The binder covers a largely nonpolar patch on a four helix bundle protein from Paenibacillus. Leucine, phenylalanine, isoleucine and methionine side chains from the target's helices line this surface, while polar and charged residues and a short loop border it. The binder is a helical minibinder of 93 residues, which starts out meeting the patch mainly through its fourth helix.

Target sequence: MAMKLSEIYDLTARPSHEEMRMVYDSIILPIVLAVVKHNQRELHKKARSLRSLFVRTADIIIARIEADLALSRRFILRQNIVINEKNKSCSTVNYLVTYRSYEESLAFSRDYLLLEINARIAAYMAVIFKND

Starting binder sequence: SSETRRTVRRYIRRLRRLLRRYQRARSRREKRRIRDQQIIVLPELVDFVIRQPGSREELRETKDFLQEFKAGSTDTTVVFAILVLIEVAKRLL

Computed backbone of the complex, before any changes:
């Protein structure tokens, strides 16, 4: 079967929305995971009342994050996407994403990361309590 | 009862609004001001829920936890705890 011209040009095109979502997950979910683990440790120490509720909720969220992260990492490896952290300042983290002949710099402000971390935690939490 | 559900929805919306403002706040002074408002609103919701028929024992214990908020938990841990409590309160809907 002969390759269409549009398929050849797609080899140099920007990653699809789904592909970029996996890239974002592979960068952001490790941070979310670290934050939730920190939250769990602090609540384990400080939350005498409701300790079990907070710690068990965190356990479930951690397991789900780990599953999603594993999925994104397998996808990144399978697609030969390379992600390199370039700069880290107190306000910005920069990544270079290389995908075939496509190359893009991603700059994440600390404000963006904080909002995204909290949004992702809220999303995991809503799913967990929805199925009670 | 429908009045109970309406009241809980009102508290949940208020807490979510404060949470969004907290996450978007750029200064420590503004974050502290919003945290002070959350400390007022959250106990009101807990007190309301505790007084409802069939309230759960764990919600009664939430009052003790809120007094510990002043112990200087990190900002992300406070956010996490508030999110859990919102989900628990939603179970009255």
């Amino acid at each position: 079967m002969a390759m269409k011209l549009s398929e050849i040009y797609d080899l140099t095109a920007r990653p699809s929305h789904e592909e970029m979502r996996m890239v974002y997950d592979s960068i952001i979910l490790p941070i979310v995971l670290a934050v939730v683990k920190h939250n769990q440790r602090e609540l384990h120490k400080k939350a005498r009342s409701l300790r079990s509720l907070f710690v068990r909720t965190a356990d479930i969220i951690i397991a789900r994050i780990e599953a999603d992260l594993a999925l994104s990492r397998r996808f990144i490896l399978r697609q030969n996407i390379v992600i390199n952290e370039k700069n880290k300042s107190c306000s910005t983290v920069n990544y270079l994403v290389t995908y075939r002949s496509y190359e893009e710099s991603l700059a994440f402000s600390r404000d963006y990361l904080l909002l995204e971390i909290n949004a992702r935690i809220a999303a995991y939490m809503a799913v967990i309590f929805k199925n009670d | 009862s429908s009045e109970t559900r309406r009241t809980v929805r009102r508290y949940i919306r208020r807490l979510r609004r404060l949470l969004r403002r907290y996450q978007r706040a750029r200064s420590r002074r503004e974050k502290r001001r919003i945290r002070d408002q959350q400390i007022i609103v959250l106990p009101e919701l807990v007190d309301f829920v505790i007084r409802q028929p069939g309230s759960r024992e764990e919600l009664r214990e939430t009052k003790d936890f809120l007094q510990e908020f002043k112990a200087g938990s990190t900002d992300t841990t406070v956010v996490f705890a508030i999110l859990v409590l919102i989900e628990v309160a939603k179970r009255l809907l």

All structures and binding effects here are computed rather than measured, so they may be mistaken. Each design makes one or two replacements in the running best, which at first is the starting binder.

## Design 1: T76S

The predicted binding outlook for T76S is likely neutral. On binder helix 4, Thr76 hydrogen bonds to target Asn39 and rests against target Val35. Serine keeps the hydroxyl and the hydrogen bond but lacks the methyl group and loses Val35, suggesting that this contact adds little. Thr76 stays.

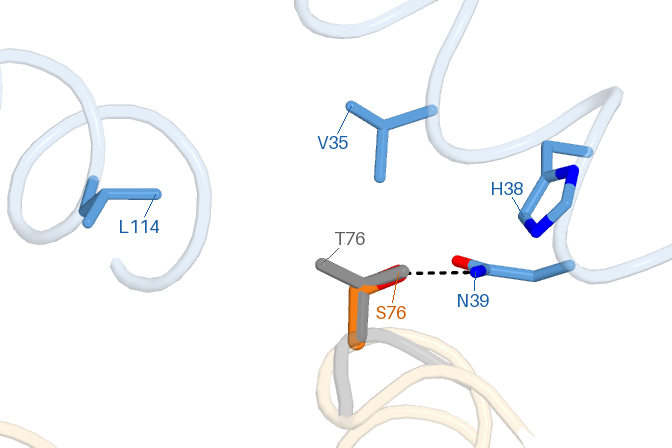
T76S, with the old side chain gray, the new one orange, and target Val35, His38, Asn39 and Leu114 blue. Dashes in these pictures mark polar contacts in a single prediction; the text follows the consensus of the predictions, so the two can differ.

## Design 2: I39L+R91K

In simulations of the complex, I39L+R91K is predicted to bind more favorably than the running best. Binder position 39, on helix 2, has no lasting target contact before or after. On helix 4, Arg91 lies against target Asp132, whereas Lys91 forms a salt bridge with it and also meets target Phe129. Binder Glu87 loses touch with target Met125. The lysine is a plausible source of the gain, though neither replacement is tested alone. Both carry forward.

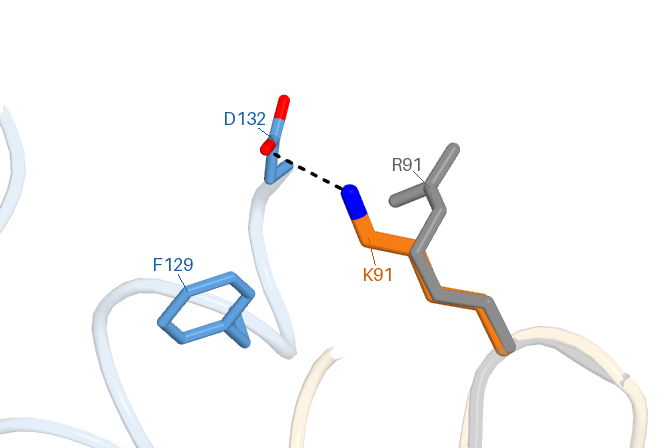
R91K beside target Phe129 and Asp132.

## Design 3: G72P+E87D

Predicted affinity for G72P+E87D drops sharply, and the complex cannot be modelled reliably. In the running best, the backbone of Gly72 on helix 3 hydrogen bonds to target Lys46, and Glu87 on helix 4 touches target Phe129. Proline restricts the backbone and has no amide hydrogen, while aspartate is shorter than glutamate and less suited to helices. Either could be responsible, and neither is kept.

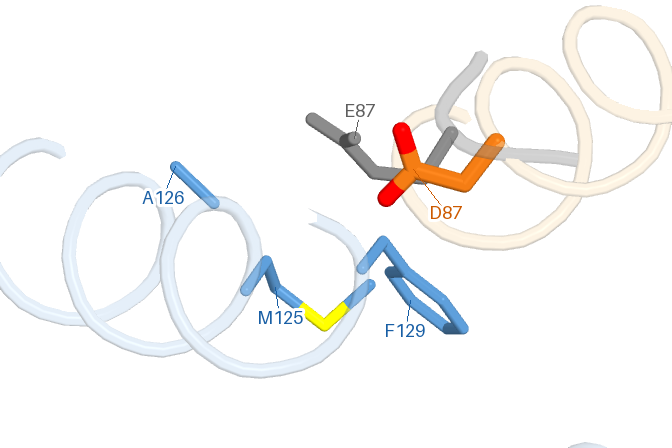
E87D with target Met125, Ala126 and Phe129.

## Design 4: L83I+E87K

As a variant of the running best, L83I+E87K is predicted to be a weaker binder. Leu83, on binder helix 4, spans target Ala122 and Met125, but isoleucine, which branches nearer the backbone, reaches only Met125. Binder Lys87 still meets target Phe129 despite the reversed charge. Backbone hydrogen bonds from binder Gly72 to target Lys46 and from binder Thr74 to target Glu42 also disappear. A poorer fit may explain the decline, and the pair is dropped.

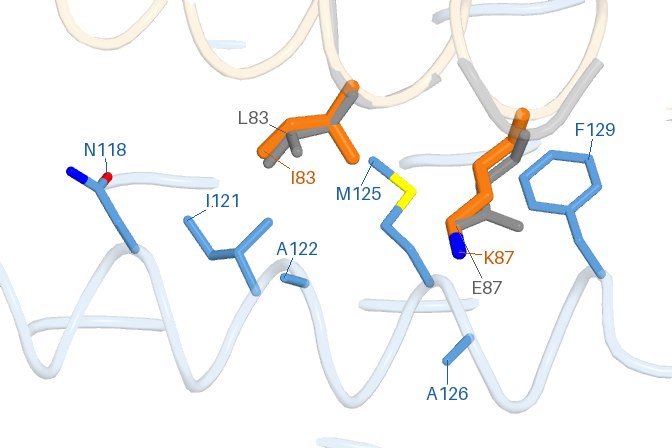
L83I+E87K facing target Ala122, Met125, Phe129 and their neighbors.

## Design 5: E61W

For E61W, the predicted effect on binding is negative. Glu61, on binder helix 3, touches target Ser49 and makes a backbone hydrogen bond with it. Tryptophan loses that bond but lies across target Ser49 and Leu50. Binder Glu87 and Val88 also gain contact with target Met125 and Phe129, respectively. The added contacts apparently do not repay the loss of glutamate, which stays.

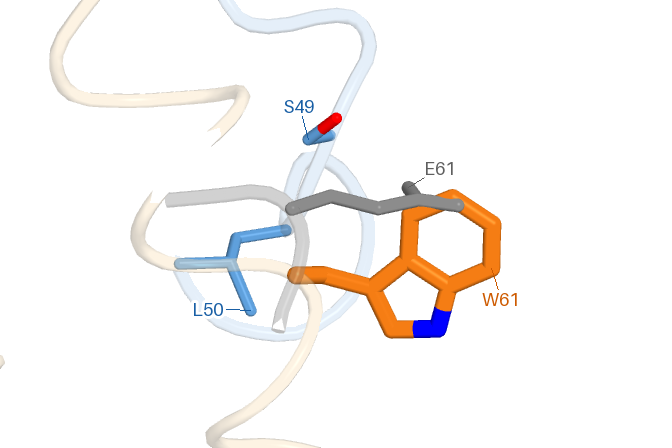
E61W next to target Ser49 and Leu50.

## Design 6: G72N+V88L

In the modelled complex, G72N+V88L binds about as favorably as the running best. Binder Asn72 preserves the backbone hydrogen bond to target Lys46. On helix 4, the longer Leu88 keeps target Leu53 and adds Phe129. Elsewhere, binder Glu68 gains a hydrogen bond to the backbone of target Arg48, binder Glu61 trades its packing against target Ser49 for Leu50, and binder Phe69 leaves target Leu43. These changes may cancel out, and neither replacement is kept.

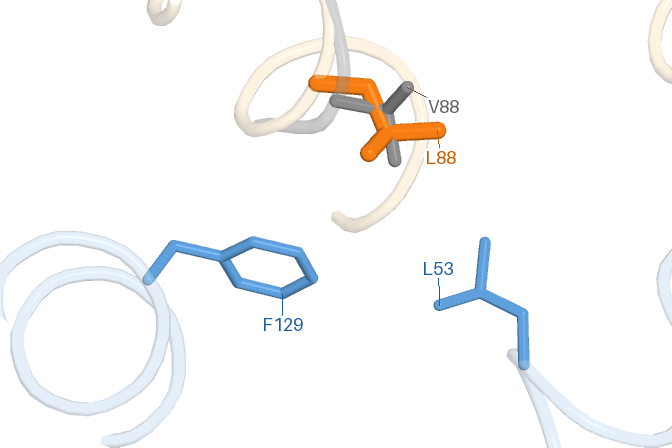
V88L with target Leu53 and Phe129.

## Design 7: E61K

Predicted affinity for E61K goes down. Lysine gives up the glutamate's contacts with target Ser49. Binder Gln23 and Phe69 also lose target Leu115 and Leu43, respectively, although binder Glu87 regains target Met125. Since both tryptophan and lysine fare worse, the negative charge at position 61 may matter. Glu61 stays.

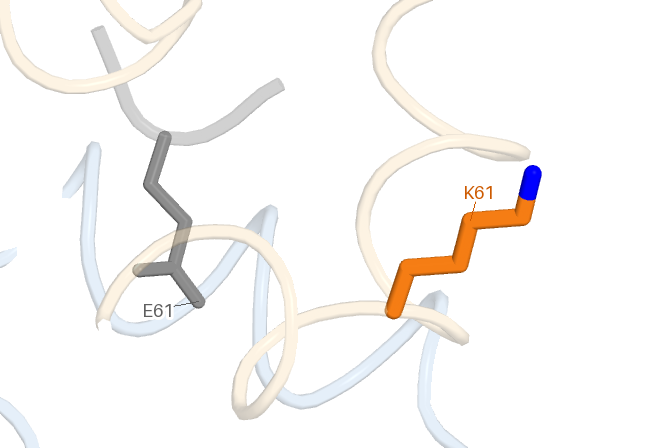
E61K, with the old binder laid onto the new pose and no target residue near enough to draw.

## Design 8: L83P+E87D

L83P+E87D is expected to be a far weaker binder than the running best, and no dependable arrangement of the complex emerges. The original binder residues cover target Ala122, Met125 and Phe129. Proline within helix 4 could distort that whole binding face, but E87D is also present, as in design 3, so the blame cannot be assigned. Both are discarded.

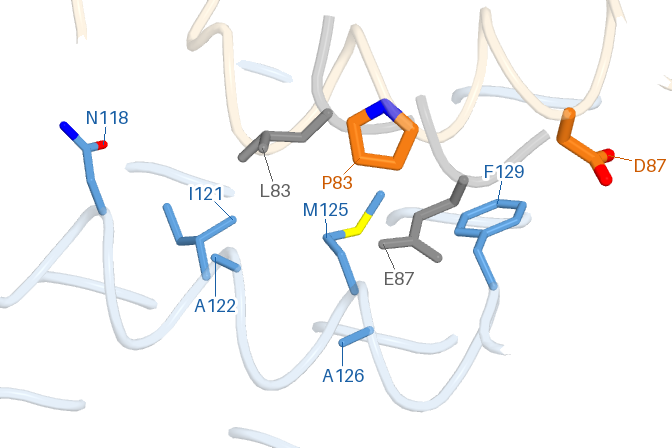
L83P+E87D with target residues including Ala122, Met125 and Phe129.

## Design 9: E68D

The computed binding outlook for E68D is roughly neutral. Glu68, on binder helix 3, only brushes target Lys46 and Arg48, while aspartate forms a salt bridge with Arg48. Pairing charges costs them some of their contact with water, which may be why the bridge brings no clear benefit. Glu68 stays.

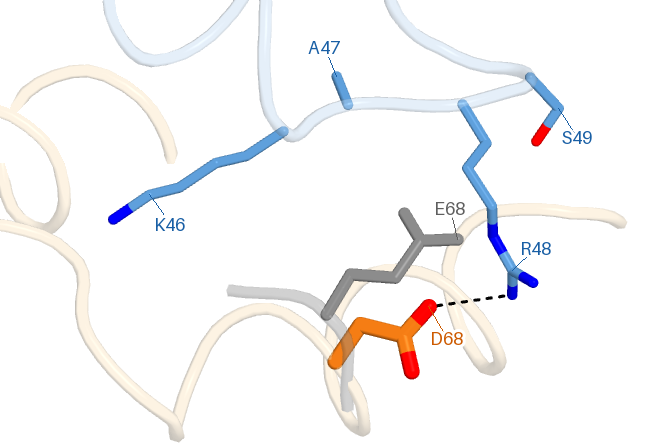
E68D near target Lys46, Ala47, Arg48 and Ser49.

## Design 10: S73A

In simulations, S73A is predicted to bind more favorably than the running best. This binder residue sits in the loop before helix 4 and only grazes target Glu42 and Lys46, with or without its hydroxyl. Elsewhere, binder Glu68 gains hydrogen bonds to target Ser49 and binder Glu87 meets target Met125, while binder Phe65 loses target Ala47 and Phe54. The local contacts do not explain the gain, which may be indirect. Ala73 carries forward.

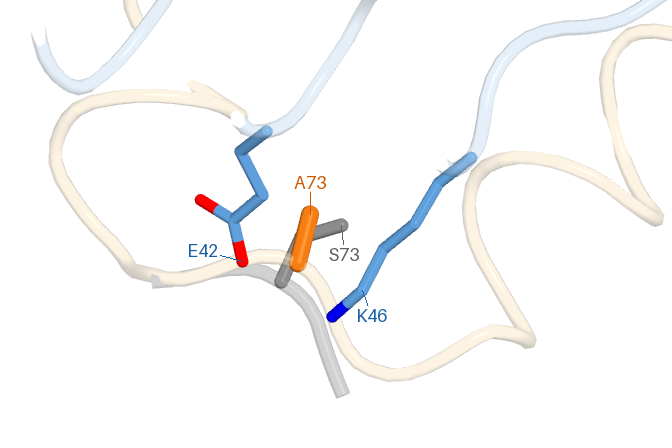
S73A with target Glu42 and Lys46.

## Design 11: D64E+L83R

Predicted affinity for D64E+L83R falls. On binder helix 3, Glu64 reaches target Ser49 with a hydrogen bond that the shorter aspartate does not make. Leu83 in the current running best touches target Ile121, Ala122 and Met125, and arginine loses Ile121. Placing a charge against this nonpolar surface probably costs more than the new bond returns, even with binder Phe65 back against target Ala47 and Phe54. The pair is dropped.

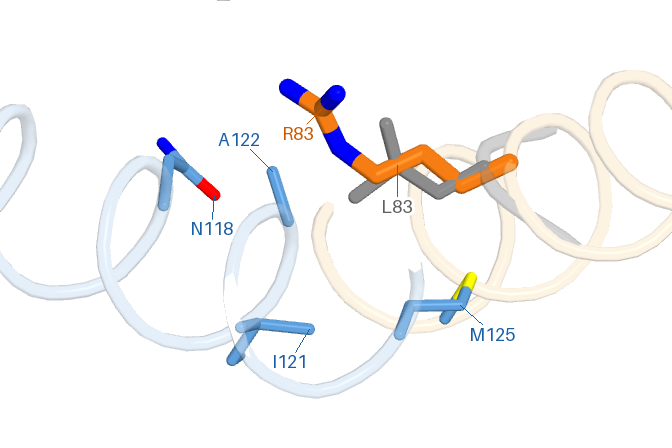
L83R facing target Asn118, Ile121, Ala122 and Met125.

## Design 12: E61A+A71V

As a variant of the running best, E61A+A71V is computed to be a weaker binder. On binder helix 3, position 61 exchanges a marginal contact with target Ser49 for a nonpolar one with Leu50, and position 71 loses its faint contact with target Lys46. Among other shifts, binder Val84 leaves target Thr57. The result fits a preference for an acid at position 61, although valine's poor fit to helices could also contribute. Neither is kept.

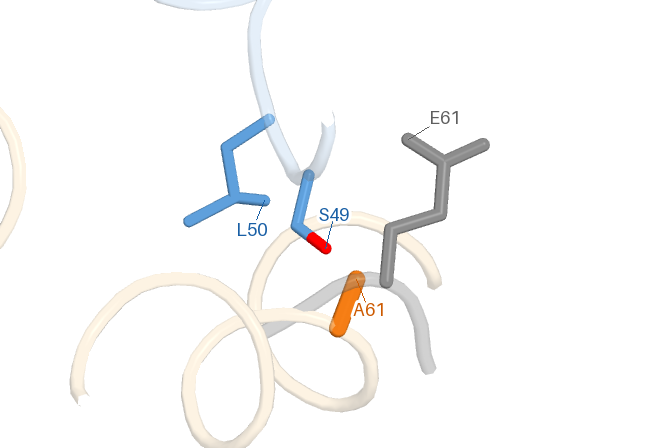
E61A beside target Ser49 and Leu50.

## Design 13: A71Q+T74Y

The predicted binding outlook for A71Q+T74Y is negative. Thr74, in the binder loop, hydrogen bonds to target His38 and Glu42. The much larger tyrosine abandons these partners and lies against target Ala47, while binder Gln71 finds no steady partner. Hydrogen bonds from binder Glu68 to target Ser49 and from binder Gly72 to target Lys46 also vanish. Losing this polar network is a likely cause, and the running best stands.

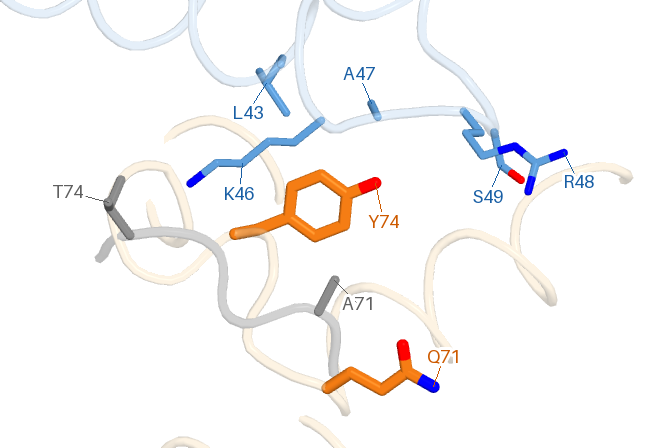
A71Q+T74Y, with the old binder laid onto the new pose, near target Leu43 and Lys46 through Ser49.

## Design 14: T76W+F80Y

In simulations, T76W+F80Y is predicted to bind far less favorably than the running best, and its placement on the target is uncertain. Phe80, on binder helix 4, normally nestles among target Asn39, Leu43, Ala58, Ile61, Ile121 and Met125. Tyrosine would push a hydroxyl into this mostly nonpolar pocket, and tryptophan would put a bulky ring where binder Thr76 bonds to target Asn39. Either could disrupt the fit, and both are discarded.

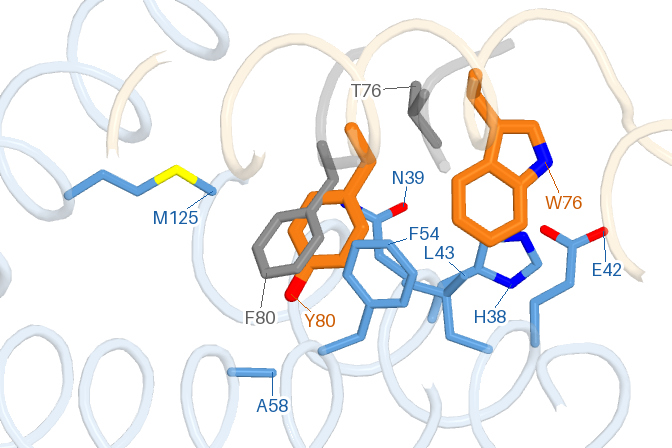
T76W+F80Y laid onto the earlier design's pose, with target residues including Asn39, Leu43, Ala58 and Met125.

## Design 15: L83Y+E87A

Predicted affinity for L83Y+E87A goes down steeply, again without a trustworthy model of the complex. Binder Leu83 and Glu87 together cover target Ile121, Ala122, Met125 and Phe129. Tyrosine may be too large for its site, and alanine too short to cover the other. Neither is kept.

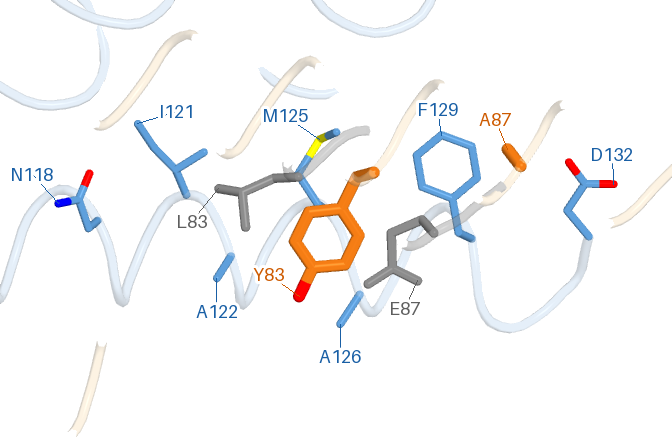
L83Y+E87A with target Ile121, Ala122, Met125, Phe129 and nearby residues.

## Design 16: E61D+E87I

As a variant of the running best, E61D+E87I is predicted to be a much stronger binder. Binder Ile87 meets target Met125 and Phe129 just as glutamate does, but offers them a wholly nonpolar side chain. Binder Asp61 keeps the negative charge while losing a slight contact with target Ser49.

The binder also shifts on the target. Its helix 2 brings Arg35 into a salt bridge with target Glu42, although like charges approach too: binder Arg35 nears target Lys46, and binder Asp36 nears target Glu42. On helix 3, Phe65 leaves target Leu50 and Glu68 loses its hydrogen bonds to target Ser49. Better matched chemistry at position 87 is an appealing explanation, but it cannot be separated from Asp61 or the shift. Both replacements carry forward.

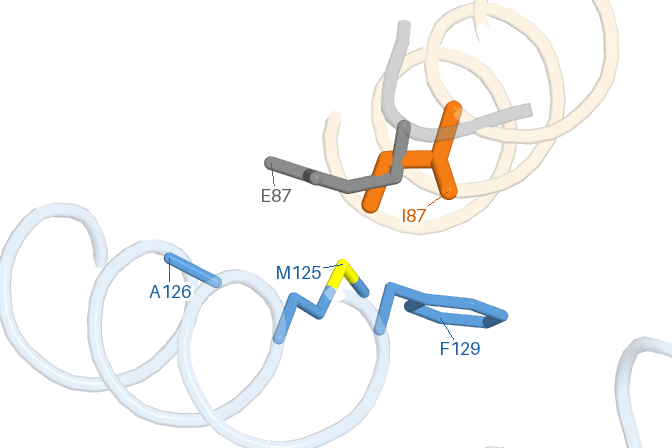
E87I with target Met125, Ala126 and Phe129.

## Design 17: K91E

The expected effect of K91E on binding is about neutral. Binder Lys91 now hydrogen bonds to the backbone of target Phe129, whereas glutamate only skims that residue. Tolerating both a lost bond and a reversed charge suggests that this position contributes little in the shifted arrangement. Lys91 stays.

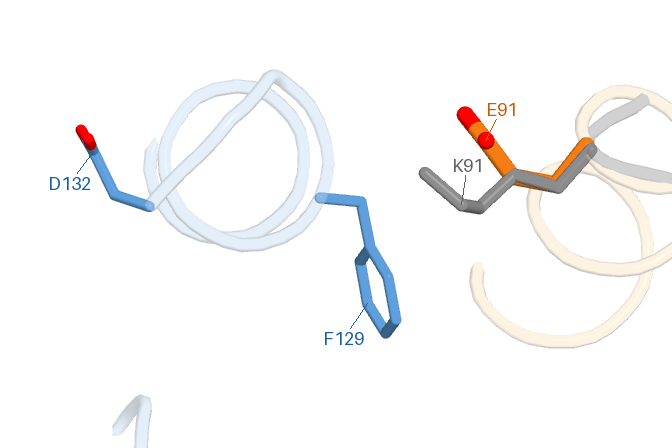
K91E near target Phe129 and Asp132.

## Design 18: L83R+I87H

In the modelled complex, L83R+I87H binds far less favorably than the running best. Binder Arg83 keeps target Met125 but loses Ala122, while binder His87 keeps target Met125 and Phe129 and adds Ala126. The binder shifts again, restoring some helix 3 contacts and breaking the salt bridge from its Arg35 to target Glu42. Putting two polar side chains on a nonpolar surface plausibly explains the loss, and the pair is dropped.

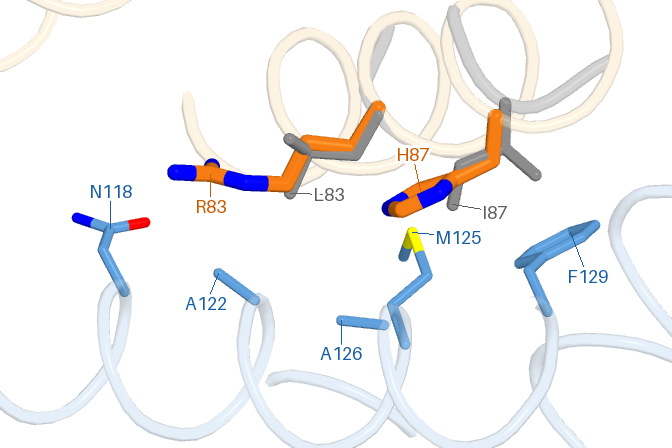
L83R+I87H facing target Asn118, Ala122, Met125, Ala126 and Phe129.

## The overall best and what the target favors

The overall best is design 16, which carries I39L+E61D+S73A+E87I+R91K and is predicted to bind far better than the starting binder.

Final binder sequence: SSETRRTVRRYIRRLRRLLRRYQRARSRREKRRIRDQQLIVLPELVDFVIRQPGSREELRDTKDFLQEFKAGATDTTVVFAILVLIIVAKKLL

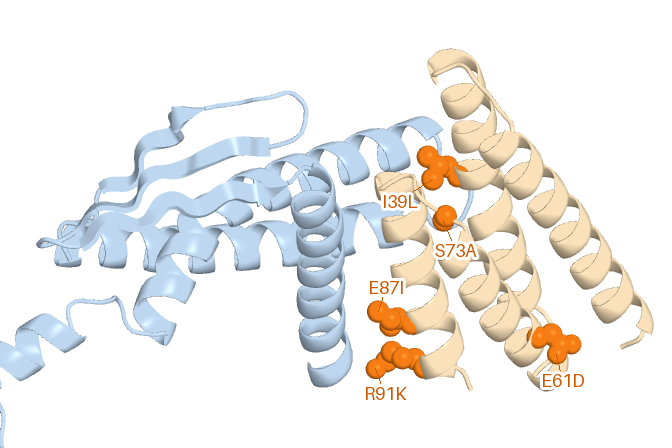
The whole final complex, with the target pale blue, the binder pale orange, and side chains that differ from the start as orange spheres.

The predictions favor a nonpolar face along binder helix 4. Phe80 fills the pocket around target Leu43, Ala58, Ile61, Ile121 and Met125, and binder Ala81, Val84 and Leu85 gather around target Phe54. Over target Ala122, Met125 and Phe129, the best combination tried is aliphatic: Leu83 with Ile87. Every design that replaces Leu83 fares worse, although each also carries another replacement.

Around this core, the confidently modelled final complex uses polar partners. The small, hydroxyl-bearing binder residues Thr76 and Thr77 hydrogen bond to target Asn39, and serine serves about equally at 76 in the starting binder. On helix 2, Arg35 and Asp36 form salt bridges with target Glu42 and Lys46, respectively, while binder Pro43 and Val46 cover target Leu50. The predictions also favor alanine at binder position 73 and seemingly an acid at 61, for reasons that direct contacts do not reveal. Binder positions 68 and 91 tolerate the charged alternatives tried.

The changes to avoid, judging mostly from paired replacements, are new prolines in the contacting helices, polar or oversized side chains on the nonpolar face, and bulky rings in place of hydrogen-bonding threonines. An extra contact alone is a poor guide, and the predictions favor side chains whose size and polarity match the surface they cover.